# Editing a nanobody against a papillomavirus E6 protein

A loop arginine, flanked by two acidic binder residues, distinguished the starting site on protein E6 of Micromys minutus papillomavirus. All structures and binding changes were computed, not measured.

Target: MPQPTRPYSFMELCREYTLEQLLKFLNVTLDTLMLPCHFCSSFMDLNNKASYLASQLKVIVKDCCFKGACIKCRRKLAFAERQKYQVCVGEADLVEAMVGSHVINLTVRCSECLALLTASEKLDAKCELQTFILVRHMWRTSCRACRTPAIEC

Starting nanobody: QLQLVETGGGLVKPGGSLRLSCVVSGFIDDDSYLAWVRQAPGKELEWVSSIRIGDGTTYYEDSVKGRFTISTDNAKNTLYLQMSSLKPEDTAVYYCARYELLLYGPDYDHWGQGTQVTVSS

Backbone model:
């Protein structure tokens, strides 16, 4: 199944913005932007907006409104996506053999929340023998926050 | 099961016109996009045009704007690409594809088998 192997201009495809690009377009700050979650309709708090920004996720445009996805809804979406589109699993050594490069050079997203993994998170995942999951055509593993969620009691 | 079948490719002289068809079998939800994607010999896949199923919004790659028109005929479940003012650079295999816009980018998950378009004197 062929896929475009190089990102063509993603913004040209649908004029879809990252949150960073939306902030520039509207000339507002992250704190002041009113951004509802598309899936639950709640307005995203600053932590949800910051997570969305750091993850380089796309802004949703529907019904003439800009929307995002809160962390809770991202987790539901990621779970549903894994259920439907999981292809295989492996540890970093297998992944590196399959893609022909070191995991630090590979784009990896969190299997639980779709956050973009940093280089240090990818190295931690390799060293700790975390399971990587291939979902659609992107490798996933747990980000630092989802591996050790805060204890609330 | 979604299936896509392209027809209408062929040989055409520079400046000529050609209409590609893609017959769509199966369900496509309102948030889906149908697209034309092409691959010239020895080159990577290049997105050409898309239409969003739910509202009919159309999108074009810069080099084809004003020359190509994407459309659908819901009665026939068919996607079209009307190509005019064709150039030798438009020579490629043209694929019909379906994609979703995911939170992290587009995902092309269904492809037709392609139809050859050759623009040559």
């Amino acid at each position: 199944m062929p896929q475009p192997t190089r990102p063509y201009s993603f913004m040209e495809l649908c004029r879809e913005y990252t949150l960073e690009q939306l902030l520039k377009f509207l000339n507002v700050t992250l704190d002041t932007l009113m951004l509802p979650c598309h899936f639950c309709s709640s307005f995203m708090d600053l932590n949800n907006k910051a997570s969305y920004l750091a993850s380089q996720l796309k802004v949703i445009v529907k019904d003439c409104c800009f929307k995002g996805a809160c962390i809770k809804c991202r987790r539901k979406l990621a779970f549903a996506e894994r259920q439907k589109y999981q292809v295989c699993v492996g540890e970093a050594d297998l992944v590196e053999a399959m893609v022909g490069s070191h995991v630090i050079n590979l784009t990896v997203r969190c299997s639980e929340c779709l956050a973009l993994l940093t280089a240090s998170e990818k190295l931690d995942a390799k060293c700790e023998l975390q399971t990587f999951i291939l979902v659609r055509h992107m490798w996933r593993t747990s980000c630092r926050a989802c591996r050790t969620p805060a204890i609330e009691c | 099961q979604l299936q896509l079948v392209e027809t209408g490719g062929g040989l055409v002289k520079p400046g000529g016109s050609l209409r590609l068809s893609c017959v769509v079998s199966g369900f496509i939800d309102d948030d889906s996009y149908l697209a034309w994607v092409r691959q010239a010999p020895g080159k990577e896949l290049e997105w050409v045009s898309s239409i969003r199923i739910g509202d009919g919004t159309t999108y074009y790659e810069d080099s084809v704007k004003g020359r190509f028109t994407i459309s659908t005929d819901n009665a026939k479940n068919t996607l079209y690409l009307q190509m005019s003012s064709l150039k030798p650079e438009d020579t490629a295999v043209y694929y019909c594809a379906r994609y979703e816009l995911l939170l992290y980018g587009p995902d092309y998950d269904h492809w037709g088998q392609g139809t050859q378009v050759t623009v040559s004197s």

Numbering is sequential along each chain, without an antibody scheme. The arginine, target R136, faced CDR3, the nanobody's third binding loop. All edits were to the binder, and each round began from the current lead.

## Round 1: P106L/D109Y

Neither CDR3 residue had a steady target contact. Predicted affinity worsened, and the edits were dropped. L106 reached target P7, but Y109 only grazed the surface, and the shifted pose lost the salt bridge from D107 to target R136, a possible cause.

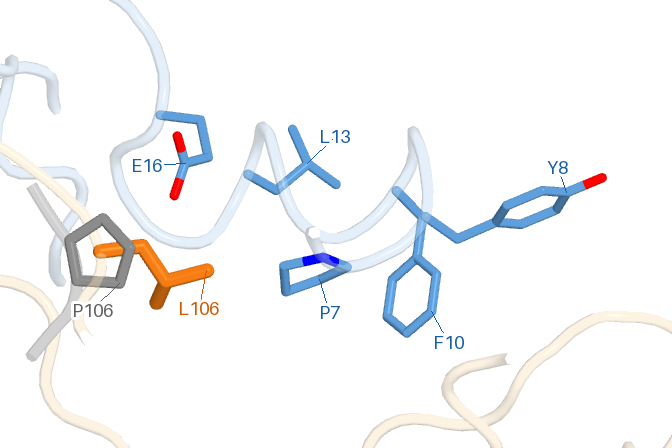
P106L (old side chain gray, new orange) near target P7, F10 and E16 (blue). Here and below, any dashes link polar atoms that lie close in one sampled model; a bond that most other predictions lack is treated as absent in the text.

## Round 2: T57L/Y104F

T57 in CDR2 lacked a steady partner, whereas Y104 in CDR3 hydrogen-bonded to target E81 and R140. The complex was predicted to form about as readily, and the lead stood. L57 remained unengaged. F104 lost both bonds but lay against target L57, R109, L114 and M138 in a shifted pose, where packing may have compensated.

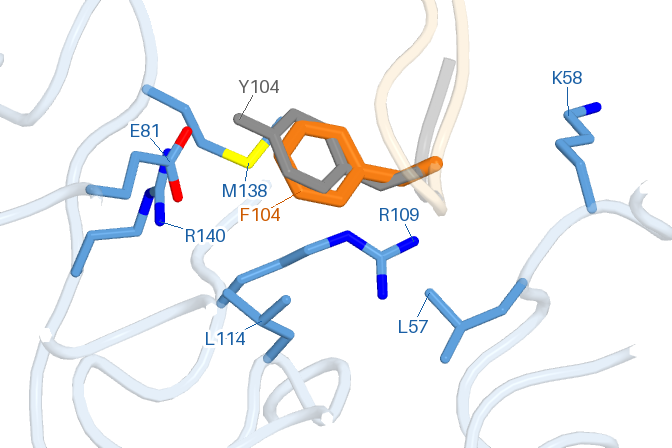
Y104F among target L57, E81, R109, M138 and R140.

## Round 3: D107W

D107 in CDR3 formed a salt bridge with target R136 and a hydrogen bond with H137. Computed affinity improved slightly, making this the current lead. Tryptophan covered both residues and reached target Q3, so its broad ring apparently just outweighed the lost polar bonds.

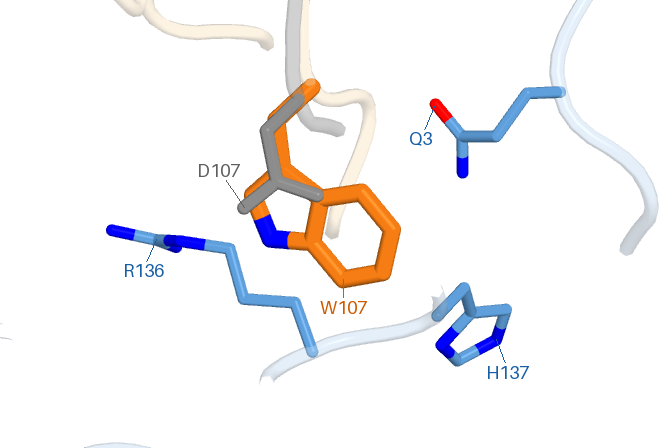
D107W beside target Q3, R136 and H137.

## Round 4: L102R/Y104E/W107R

In CDR3, L102 and W107 rested on target R136, while Y104 bonded to target E81 and R140. Predicted binding held steady, and the lead stayed. In a different pose, E104 paired with target R140, and R107 bonded to the backbone of target K58 and V59. Repulsion may have offset these gains, since R102 approached target R136 and E104 approached target E81.

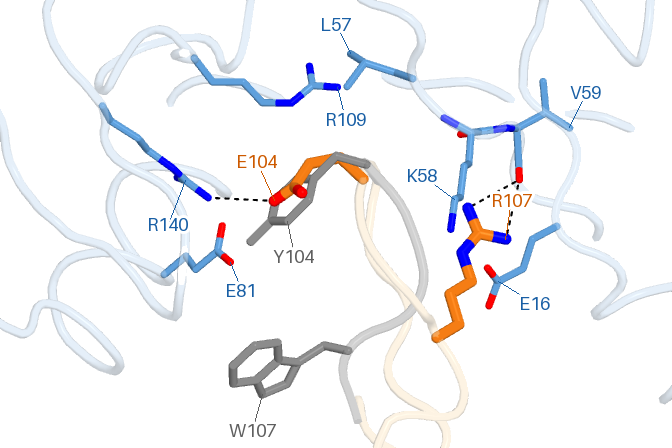
Y104E/W107R with target E16, K58, V59, E81 and R140.

## Round 5: S50Y/P106Y

S50 in CDR2 had no regular contact, and P106 by now touched target E16. The variant was a weaker predicted binder and was set aside. Both tyrosines met target F10, and Y106 bonded to E16, but W107 left target R136. The added bulk may have displaced a better arrangement.

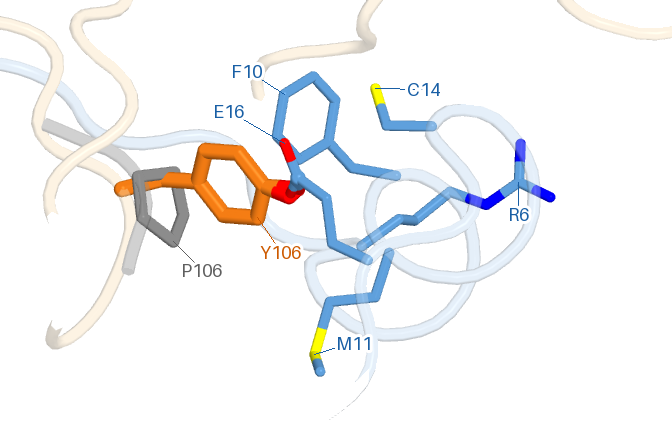
P106Y near target F10, C14 and E16.

## Round 6: Y59W/L102W/Y104S

Y59 in CDR2 bonded to target R15, L102 leaned on target R136, and Y104 lay among target E81, R109, M138 and R140. Binding, as modelled, was sharply reduced, and the edits were discarded. No reliable pose emerged, so contacts could not identify the responsible edit.

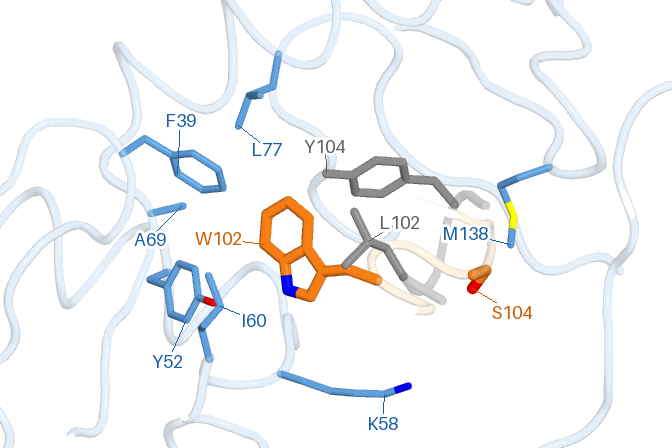
Y104S/L102W near target Y52, I60 and M138, with the old binder laid onto the new pose.

## Round 7: L101F/P106S/W107E

Within CDR3, L101 touched target R15, P106 touched target E16, and W107 covered target Q3, R136 and H137. Predicted affinity improved, and all three edits were carried forward. In a shifted pose, F101 settled on target I60 and S106 hydrogen-bonded to target E16, while E107 only brushed its neighbors. A ring on a hydrophobic side chain and a hydroxyl beside a carboxylate were both plausible gains, although neither was isolated.

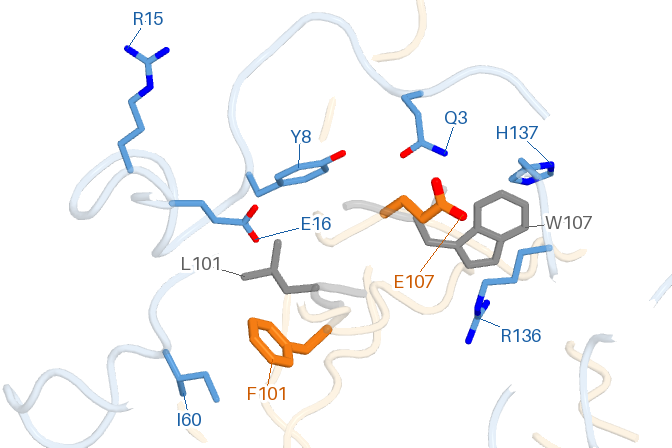
W107E/L101F with target Q3, R15, I60, R136 and H137.

## Round 8: E107N

E107 made only glancing contact with target Q3, R136 and H137. Upon this edit, the complex was predicted to form far less readily, and glutamate stayed. The variant had no dependable pose. Lost attraction to R136 may have mattered, but neutral tryptophan had served in an earlier lead, and the contacts did not explain so large a drop.

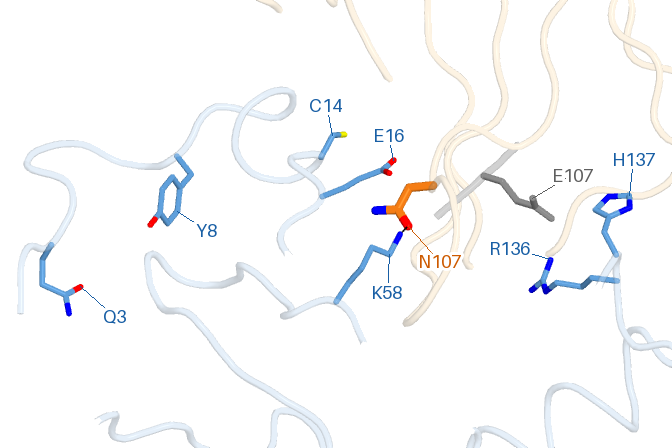
E107N near target Q3, R136 and H137.

## Round 9: L102P

L102 lay against target R136. In silico, affinity declined steeply relative to the current lead, which was kept. The binder could not be placed with confidence. Proline shortens the side chain's reach and restricts the backbone, and either effect could have disturbed this stretch of CDR3.

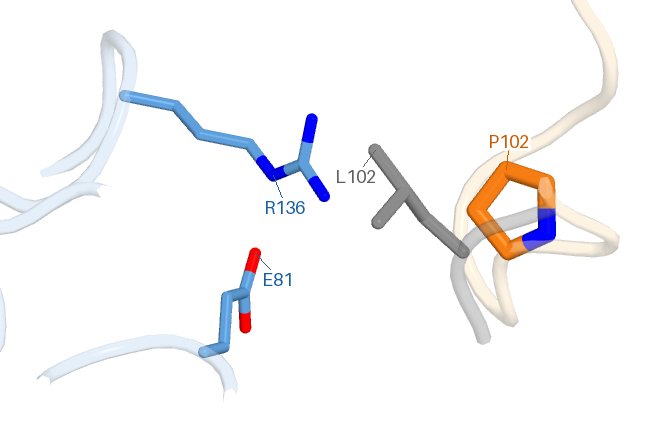
L102P beside target E81 and R136.

## Round 10: Y33A/Y59H

Y33 in CDR1 and Y59 in CDR2 both touched target F10. With these edits, modelled binding held steady, and neither was adopted. A33 lost contact, while H59 hydrogen-bonded to target R15. That bond and new framework contacts with target Y8 may have replaced the lost aromatic packing.

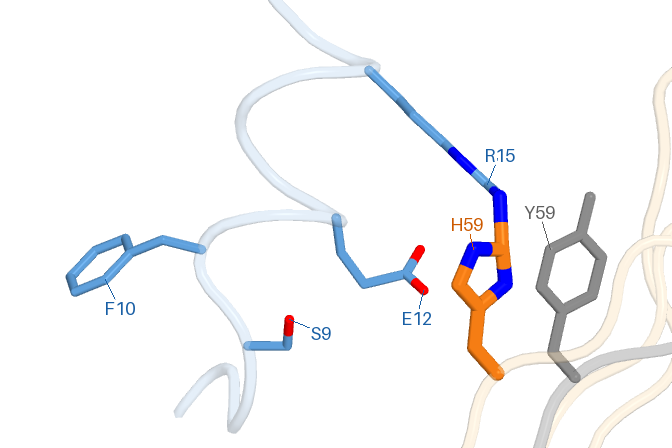
Y59H near target F10, E12 and R15.

## Round 11: R52D/F101I

R52 in CDR2 skimmed target K62, and F101 rested on target I60. The variant was predicted to be about as effective as the current lead, which remained. D52 formed a salt bridge with K62, and I101 preserved the hydrophobic contact with I60. Losses elsewhere, including the bond from S106 to target E16, perhaps cancelled any benefit.

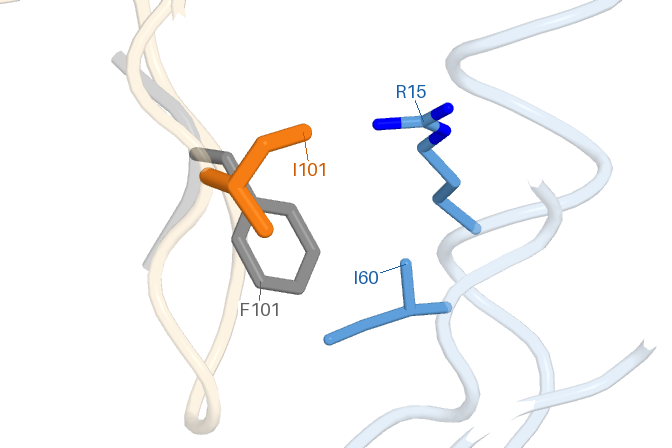
F101I with target R15 and I60.

## Round 12: D31T/E100K

D31 in CDR1 bonded to target H38 and paired with K62, while E100 in CDR3 paired with target R136. Expected binding improved, and the variant became the current lead. T31 packed against H38, and K100 scarcely reached R136. Binder D30 took over the bridge to K62, and F101 added contacts with target E16 and K58. These adjustments may have outweighed the lost bonds, but neither edit could be credited alone.

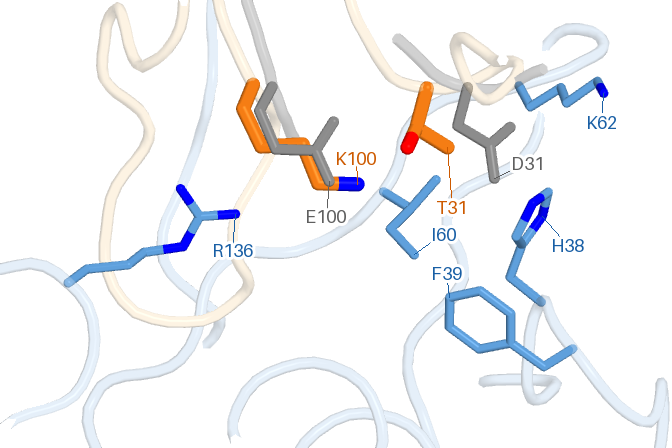
D31T/E100K with target H38, K62 and R136.

## Round 13: R52L

R52 now hydrogen-bonded to the backbone of target V61. Predicted affinity was maintained, and the lead was unchanged. Leucine, whose side chain cannot make that bond, found no steady partner, suggesting that the bond contributed little.

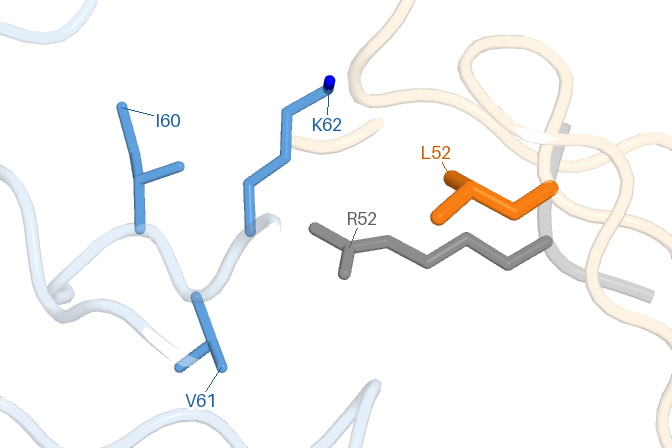
R52L near target I60, V61 and K62.

## Round 14: Y59W/L102E

Y59 lay on the target helix bearing F10, L13 and C14, and L102 on target R136. The complex was predicted to form much less readily, so the lead stood. In a shifted pose, W59 spread along the helix and bonded to its backbone. E102 gained a salt bridge with R136 but also approached target E81. That repulsion, with framework W47 losing target F10 and L13, may have outweighed the gains.

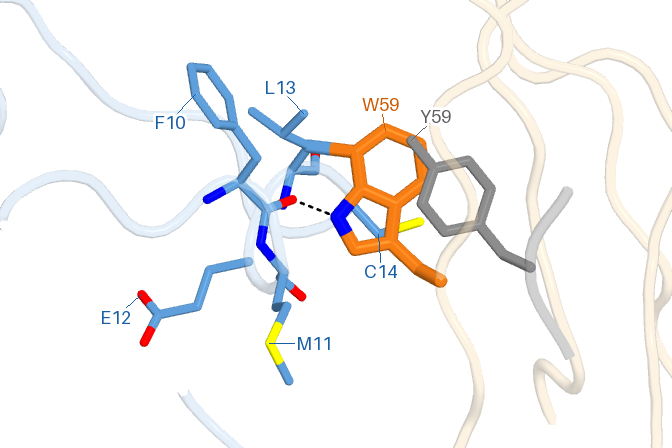
Y59W against target F10, M11, E12, L13 and C14.

## Round 15: Y99M/L102Q

Y99 in CDR3 touched target F10, and L102 touched target R136. Computed affinity fell far below that of the current lead, and both edits were dropped. M99 kept F10 and added target M11, but Q102 made only faint contacts, and R98 lost its bond to target Y85. Poorer packing at position 102 was a plausible contributor.

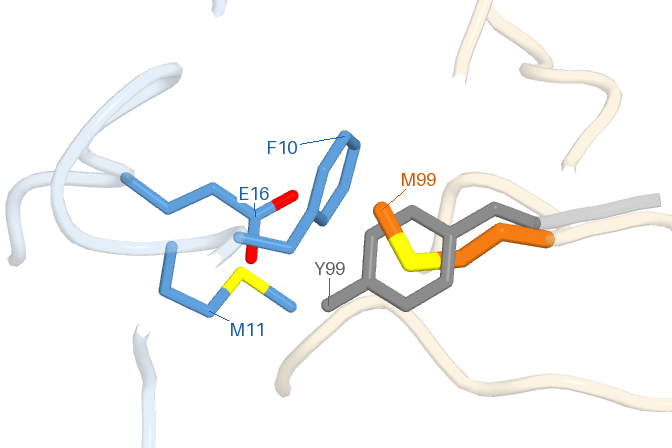
Y99M beside target F10, M11 and E16.

## Round 16: L102Y/L103E/Y108H

In CDR3, L102 met target R136 and Y108 grazed target F10. L103 nestled against target L57 and A69, pairing backbones with K58. With these edits, predicted binding weakened greatly, and the lead was retained. No trustworthy pose was available, although placing a charge in the hydrophobic niche of L103 was probably costly.

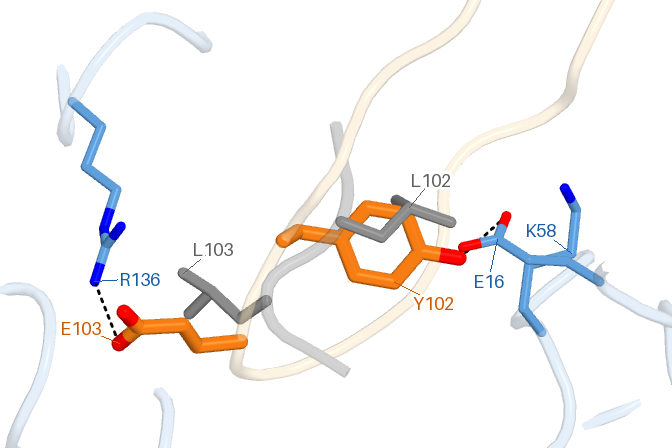
L103E/L102Y near target E16, K58 and R136, with the old binder laid onto the new pose.

## Round 17: R52L/Y99R

R52 bonded to the backbone of target V61, and Y99 rested on target F10. The variant was a far weaker predicted binder and was not kept. Its pose was uncertain. Because R52L alone had been tolerated, suspicion fell on Y99R, which exchanged a ring for a charge beside a hydrophobic patch.

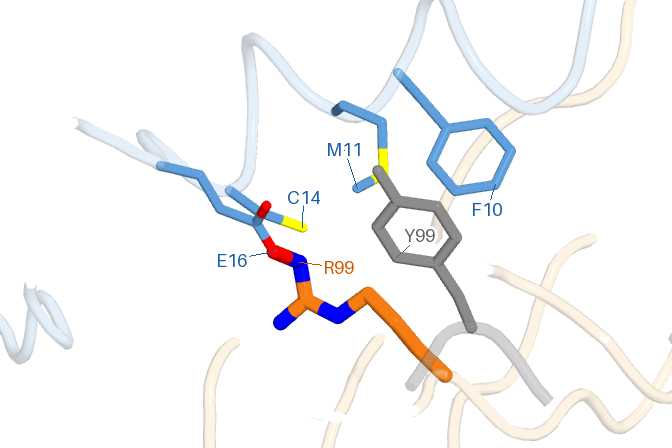
Y99R near target F10, M11, C14 and E16.

## The final design: D31T/E100K/L101F/P106S/D107E

The lead from round 12 was the best overall. Its predicted binding was far better than that of the start, with moderate confidence in the modelled interface.

Final nanobody: QLQLVETGGGLVKPGGSLRLSCVVSGFIDDTSYLAWVRQAPGKELEWVSSIRIGDGTTYYEDSVKGRFTISTDNAKNTLYLQMSSLKPEDTAVYYCARYKFLLYGSEYDHWGQGTQVTVSS

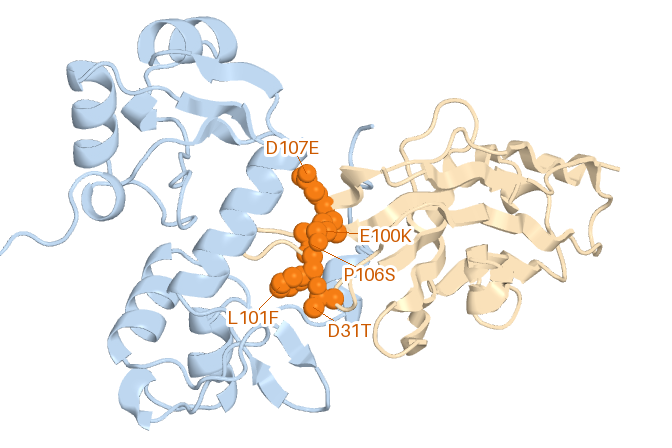
The final complex, with the target pale blue, the binder pale orange and side chains differing from the start as orange spheres.

## What this target wants from a binder

The predictions favored a hydrophobic CDR3 stretch: F101 on target I60, L102 on target R136, and L103 on target L57 and A69, with its backbone bonded to K58. Y104 added packing and bonds to target E81 and R140, though its hydroxyl appeared dispensable. Binder Y33, W47, Y59 and Y99 formed a second, aromatic surface around target F10, where positions 33 and 59 tolerated a joint change.

Glutamate was strongly favored over asparagine at binder position 107. Serine at 106, threonine at 31 and lysine at 100 were supported only within combined edits. The predictions argued against proline at 102 and, less directly, against bulk at 106 and charge at 99 or 103. Every replacement of L102 accompanied a large predicted loss, except arginine in a triple edit with a different pose. Extra salt bridges did not reliably improve predicted binding.